# Minibinder swaps against a Streptomyces OmdA domain-containing protein

Target, an OmdA domain-containing protein from Streptomyces: MPSSDEPESRPFETVSDLDSWLTSHPAPHPGLWVEIAKKSSGLPSVTAAEVNDAALCHGWITGLRKSLDATHYRQRITPRRPGSLWSMVNVRRVEELTAAGRMRPAGLAEVDAARADGRWSAAYESQRDATVPDDLAAALARDPRARAAFEGLGRTDQYLAMLPVLRARTPESRAAQVAVAVDRLAQR

Starting minibinder: SAFEEFKKAIEKAYQEQDLPAMLLAYAEYKEKNGKKNAKEALKVLKEYAKKLDQDNAEEMLEEFLQ

In silico complex, binder last:
Amino acid sequence: MPSSDEPESRPFETVSDLDSWLTSHPAPHPGLWVEIAKKSSGLPSVTAAEVNDAALCHGWITGLRKSLDATHYRQRITPRRPGSLWSMVNVRRVEELTAAGRMRPAGLAEVDAARADGRWSAAYESQRDATVPDDLAAALARDPRARAAFEGLGRTDQYLAMLPVLRARTPESRAAQVAVAVDRLAQR
Amino acid sequence: SAFEEFKKAIEKAYQEQDLPAMLLAYAEYKEKNGKKNAKEALKVLKEYAKKLDQDNAEEMLEEFLQ
């Protein structure tokens, strides 16, 4: 048989099968490549959305995608590592899954850990979804030079300017990051 | 050197599994050293980002690089 160095990779026809697999493979675990059928194939398969939901329910995260062949691609899933950052997309989805009664104990434990150490409240937005946080907006309103510089930036550069504020984990560090952002912008 | 400092920042962010920190390190390097010097830094960013197990890492990298 091949060496155990090769990452496990397999398809699932239904989310129930994937859920059963996750139930029987708790952390610690090296992770899994989930083979997902492309829509054009017509083959029975879990969807990317179902994989993400199942991962969240069990305290796992989705990672890279890789092509596999003409009919499938692979989606990486792994148990969350200590300190693993949370996206706001997944925070919102976990809230929905919790309301639906779908979260499992391992998934809820990861949420509890993130709440306890500030990662939940500091969850990051993607560039697509990020808006200027209220405290930064207020600071920019008080500094016309910084505000004009910020408004002159393209979308990516605006996101990069606010990202240290968005990712700060404590009120003190967040206030410091707001001050830094405004100072750097005002120096333009 | 500035490129060595950049690589240290990327390695640190990777050890912390912190893609936003990687993006910030790259943006800082590019701003200070110009686009013509940033080609090798981009290769380093992509190399390390591909190894991350982090929420939305691939999507976030793609949005950033557009």

All structures and effects described here were predicted by computation at the binding interface, not measured.

## Helix 2 and the binder's loops

The first design, A27L/D55S, was computed to be unfavorable. In the starting binder, Ala27 on helix 2 rested against target Leu160, while the loop residue Asp55 formed a salt bridge with target Arg80 and hydrogen bonds with Ser87 and Asn90. Serine lacks the charge for that bridge, and leucine needs more room than alanine. The new complex could not be modelled reliably, and either swap could have been responsible.

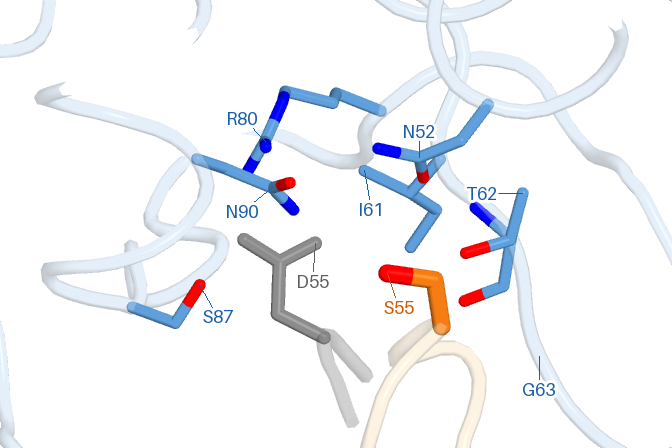
D55S, overlaid on the earlier pose near target Arg80, Ser87 and Asn90, with the old side chain gray, the new one orange and target residues blue. In every panel, a dashed line is a polar contact in that particular model; only those that persist from model to model count as bonds in the text.

L24S made the binder less likely to bind, by the model. Its Leu24, on helix 2, had lain against target Leu163 and Pro164. No dependable pose emerged with serine, which was probably too small and polar to cover this hydrophobic patch.

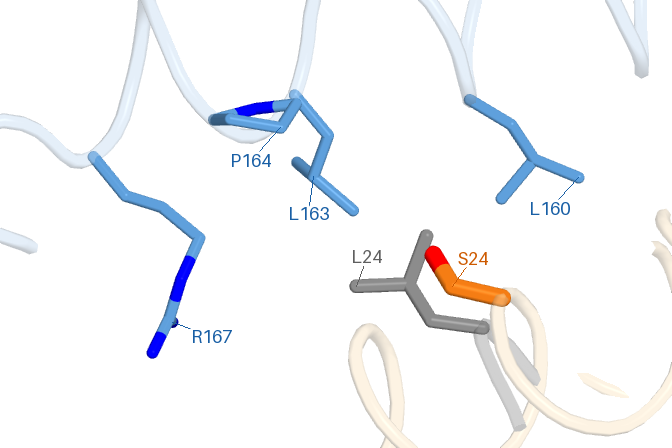
L24S beside target Leu160, Leu163 and Pro164.

The pair A27L/D53N was expected to hurt. Besides enlarging the side chain facing target Leu160, it neutralized the binder's loop residue Asp53, which had touched target Ile61, hydrogen-bonded to Thr78 and paired with Arg81. The binder's placement became uncertain. Both designs containing Leu27 had now lost ground, although neither tested it alone.

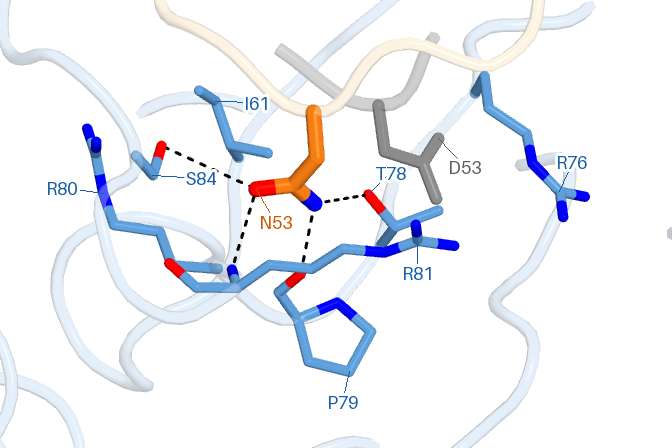
D53N near target Ile61, Thr78 and Arg81.

E31R was computed to be roughly neutral. Glu31, on binder helix 2, had formed a salt bridge with target Arg184; arginine lay against the same residue, bringing like charges together. New contacts from binder Pro20 to target Tyr124 and binder Asp55 to target Ile61 may have compensated. The swap was not kept.

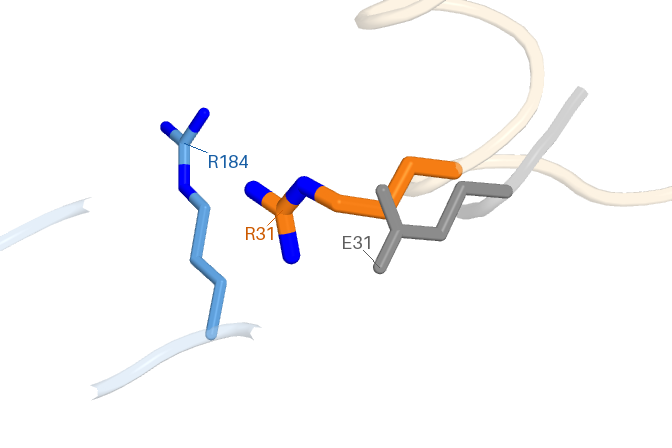
E31R next to target Arg184.

With Q17N, the binder was about as likely to bind as before, by the model. Its loop residue Gln17 had only grazed target Arg81 and Leu85, so shortening it probably cost little, though the new pose was too uncertain to confirm this. The starting sequence remained the best design so far.

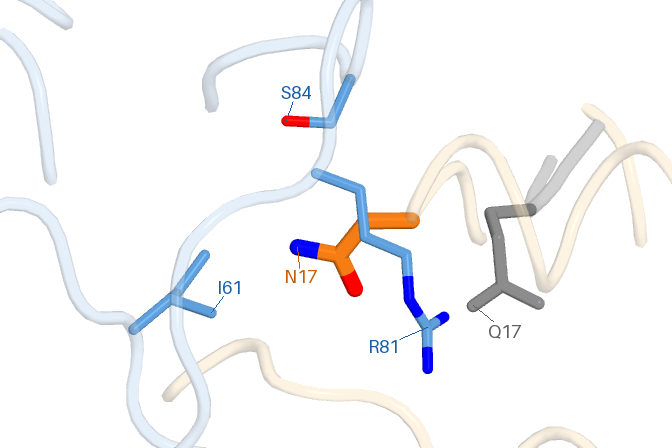
Q17N near target Ile61, Arg81 and Ser84.

## The surfaces around target Arg167 and Arg81

P20Q/D53N was computed to be favorable and became the best design so far. On binder helix 2, Pro20 had leaned on target Leu163. Glutamine kept that contact, reached Tyr124 and Arg167, and hydrogen-bonded to Tyr159 and Arg167, using an amide group that proline lacks. Binder Asn53 still touched target Arg81 but gave up the salt bridge and the Ile61 and Thr78 contacts, while binder Asp55 gained contact with target Trp86. The new hydrogen bonds offered a plausible explanation, but the two swaps were not separated.

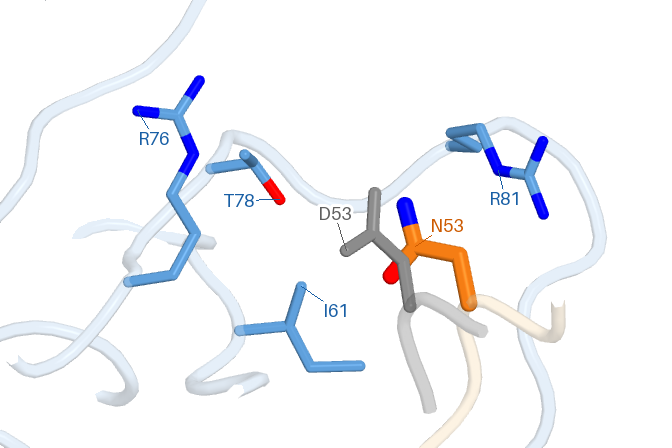
D53N among target Ile61, Arg76, Thr78 and Arg81.

A21E/D55Y, made on this new background, was expected to hurt severely. Binder Ala21, on helix 2, had merely brushed target Arg167, whereas Asp55 was held among target Ile61, Arg80, Trp86, Ser87 and Asn90. A bulky, neutral tyrosine seemed unlikely to reproduce the aspartate's salt bridge and hydrogen bonds. However, the model found no trustworthy pose, and Glu21 may also have contributed.

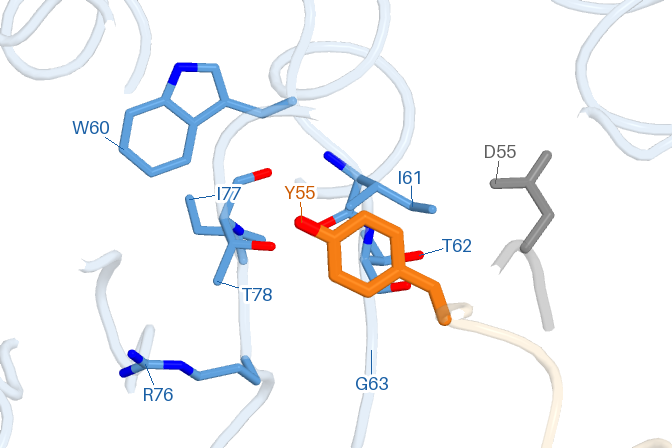
D55Y, overlaid on the earlier pose near target Trp60, Ile61, Arg76 and Thr78.

The single swap Q20F was computed to be unfavorable. The binder's phenylalanine retained contact with target Tyr124, Leu163 and Arg167 and added Leu85, but could not hydrogen-bond to Tyr159 or Arg167. Binder Asn53 also picked up contacts with target Pro79 and Arg80. These gains apparently did not make up for losing the glutamine's polar bonds.

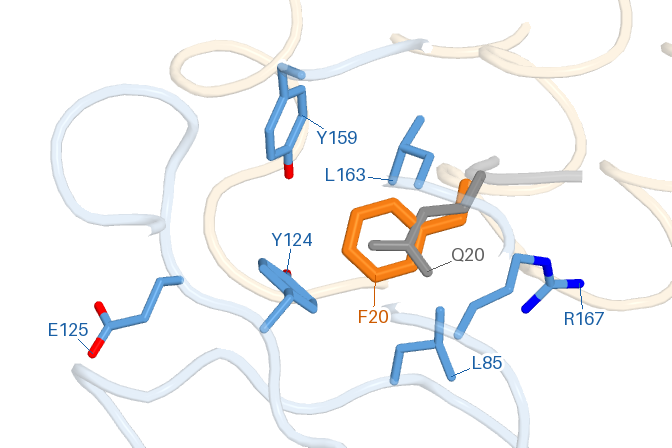
Q20F among target Leu85, Tyr124, Tyr159, Leu163 and Arg167.

By the model, N53G/E58K left the binder less likely to bind. Gly53 lost the contact with target Arg81 and only skimmed Ile61, Thr62 and Gly63. On binder helix 4, Lys58 lay against target Leu64 as glutamate had. Binder Asp55 also lost its contact with target Trp86, and binder Asn56 its hydrogen bond to target Ser87. Glycine may have loosened the loop, or lysine may have been repelled by nearby target Arg65.

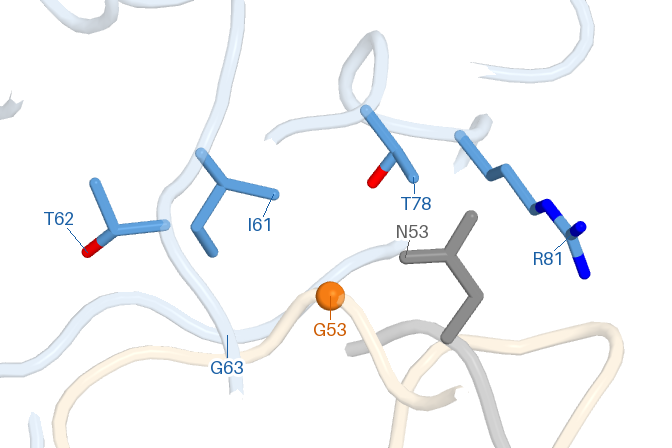
N53G near target Ile61, Thr62, Gly63 and Arg81.

A21D was expected to hurt. It replaced the faint contact between binder Ala21 and target Arg167 with a salt bridge, so the contacts did not explain the outcome. One possibility was that aspartate, a poor helix former, destabilized helix 2.

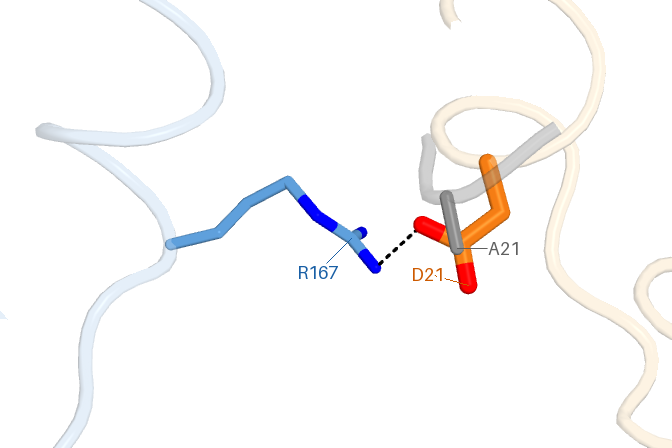
A21D beside target Arg167.

For Q20Y, the computed effect was strongly unfavorable. The binder's glutamine had fitted among target Tyr124, Tyr159, Leu163 and Arg167, but with tyrosine no convincing arrangement was found. Since tyrosine can form hydrogen bonds and still fared worse than phenylalanine, the site probably needed a slim, flexible side chain as well as a polar tip.

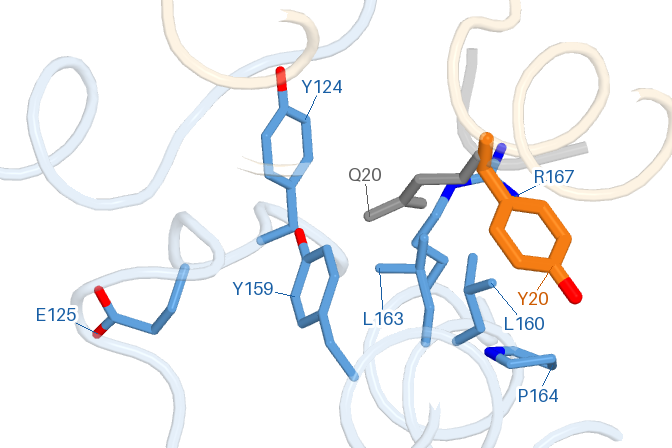
Q20Y near target Tyr124, Tyr159, Leu163 and Arg167.

## Helix 4 and its neighbors

M60E made the binder more likely to bind, by the model, and was carried forward. Met60, on helix 4, had rested on target Tyr124 and Ser126. Glutamate kept the Ser126 contact and hydrogen-bonded to the backbone of Gln127, suggesting that this spot suited a strong hydrogen-bond acceptor. Binder Asn53 also gained contacts with target Pro79, Arg80 and Ser84.

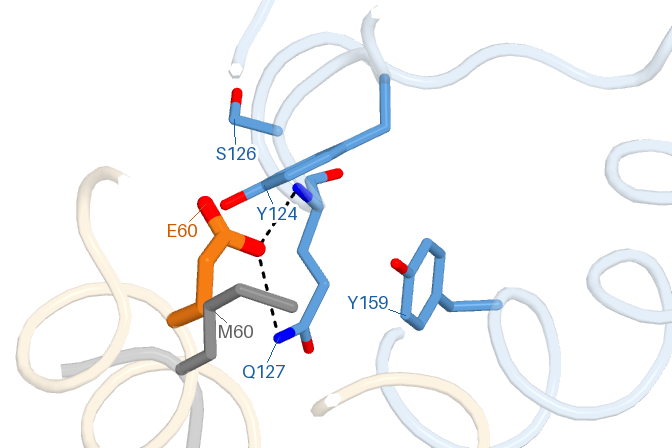
M60E beside target Tyr124, Ser126 and Gln127.

Q54L was computed to be unfavorable. In the binder loop, leucine lay against target Leu85 and Tyr124 as glutamine had, but could not keep the hydrogen bond to Tyr124. Binder Leu24 also lost contact with target Pro164, and binder Asn53 lost interactions with target Arg80 and Arg81. Together, these losses seemed to outweigh a new salt bridge from binder Glu31 to target Arg188.

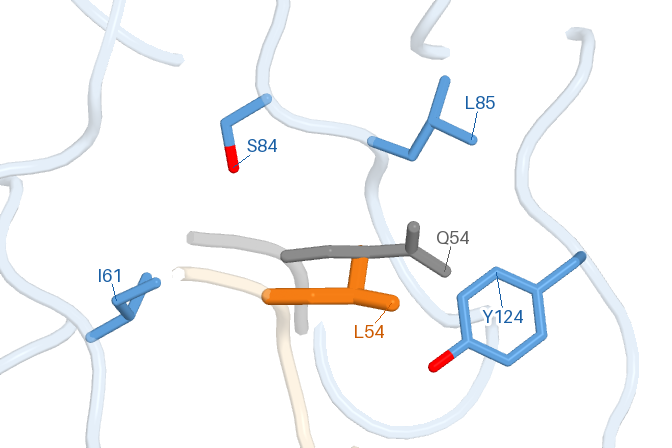
Q54L next to target Leu85 and Tyr124.

E58Q was expected to help, and it joined the best design so far. Binder Glu58 had touched target Leu64 and hydrogen-bonded to the backbone of Leu64 and Arg65. Glutamine kept only the packing, and binder Gln54 lost its hydrogen bond to target Tyr124, leaving the gain unexplained by contacts. A neutral side chain may have sat more easily against Leu64 than either glutamate or lysine.

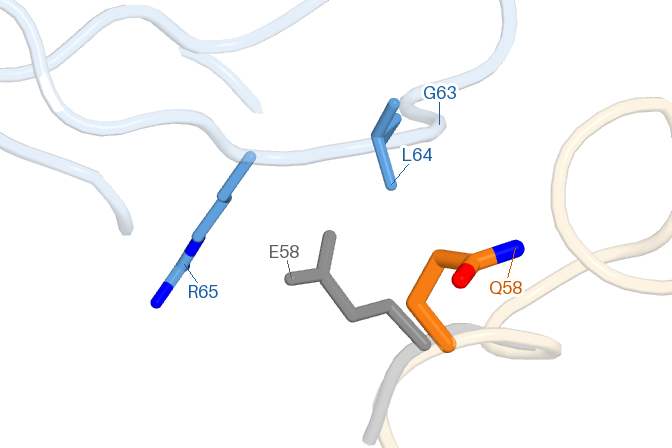
E58Q beside target Gly63, Leu64 and Arg65.

A27G/Q54L was computed to be favorable and was retained. Binder Gly27 made only slight contact with target Leu160, and Leu54 kept target Leu85 but left Tyr124. Binder Gln20 gained a hydrogen bond to the backbone of target Glu125, while binder Lys30 and Glu31 formed salt bridges with target Asp157 and Arg188, respectively. Binder Asn53 lost its bonds to target Pro79 and Ser84.

Glycine may have let helix 2 settle differently. Leucine may also have cost less than before, since the Gln54 hydrogen bond was already absent. Neither swap was tested alone on this background.

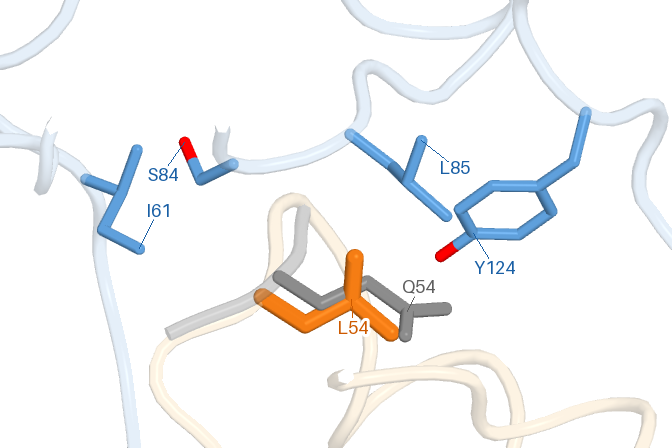
Q54L near target Ile61, Ser84, Leu85 and Tyr124.

## The whole interface

The best design overall carried P20Q/A27G/D53N/Q54L/E58Q/M60E. Its interface was predicted with confidence, and by the model it was far more likely to bind than the starting design.

Final minibinder: SAFEEFKKAIEKAYQEQDLQAMLLAYGEYKEKNGKKNAKEALKVLKEYAKKLNLDNAQEELEEFLQ

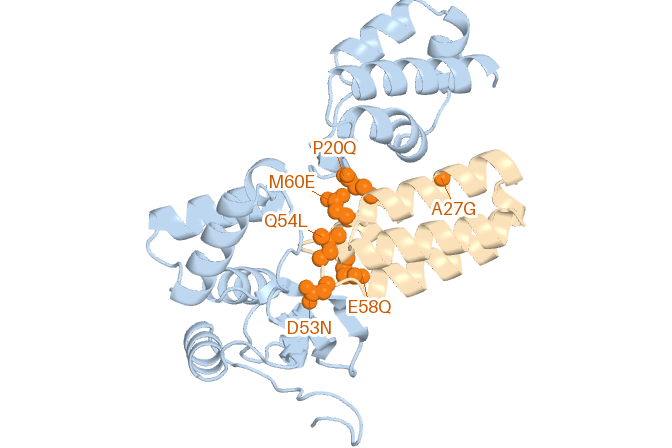
The final complex, with the target pale blue, the binder pale orange and side chains that differ from the start shown as orange spheres.

On binder helix 2, the predictions favored a slim, polar Gln20 bonding to target Tyr159 and Arg167, and a hydrophobic Leu24 covering target Leu163 and Pro164. Position 27 appeared to need a small residue, though it was only changed in pairs. In the loop, they favored keeping Asp55 against target Arg80, Ser87 and Asn90. Asn53 and Leu54 were accommodated alongside it, but Leu54 was expected to hurt when introduced alone.

On binder helix 4, the predictions favored a neutral Gln58 against target Leu64 and Glu60 accepting a hydrogen bond from the target's Gln127 backbone. Binder Phe64 on target Leu160 and Asp18 paired with target Arg167 appeared in both the starting and final complexes, but were untested.

The predictions argued against aromatic rings at binder position 20, serine at 24 and aspartate at 21. Less certainly, they disfavored leucine at 27, replacing Asp55, and combining Gly53 with Lys58. Although acidic binder residues paired with many of the target's arginines, a salt bridge alone did not ensure a better predicted design.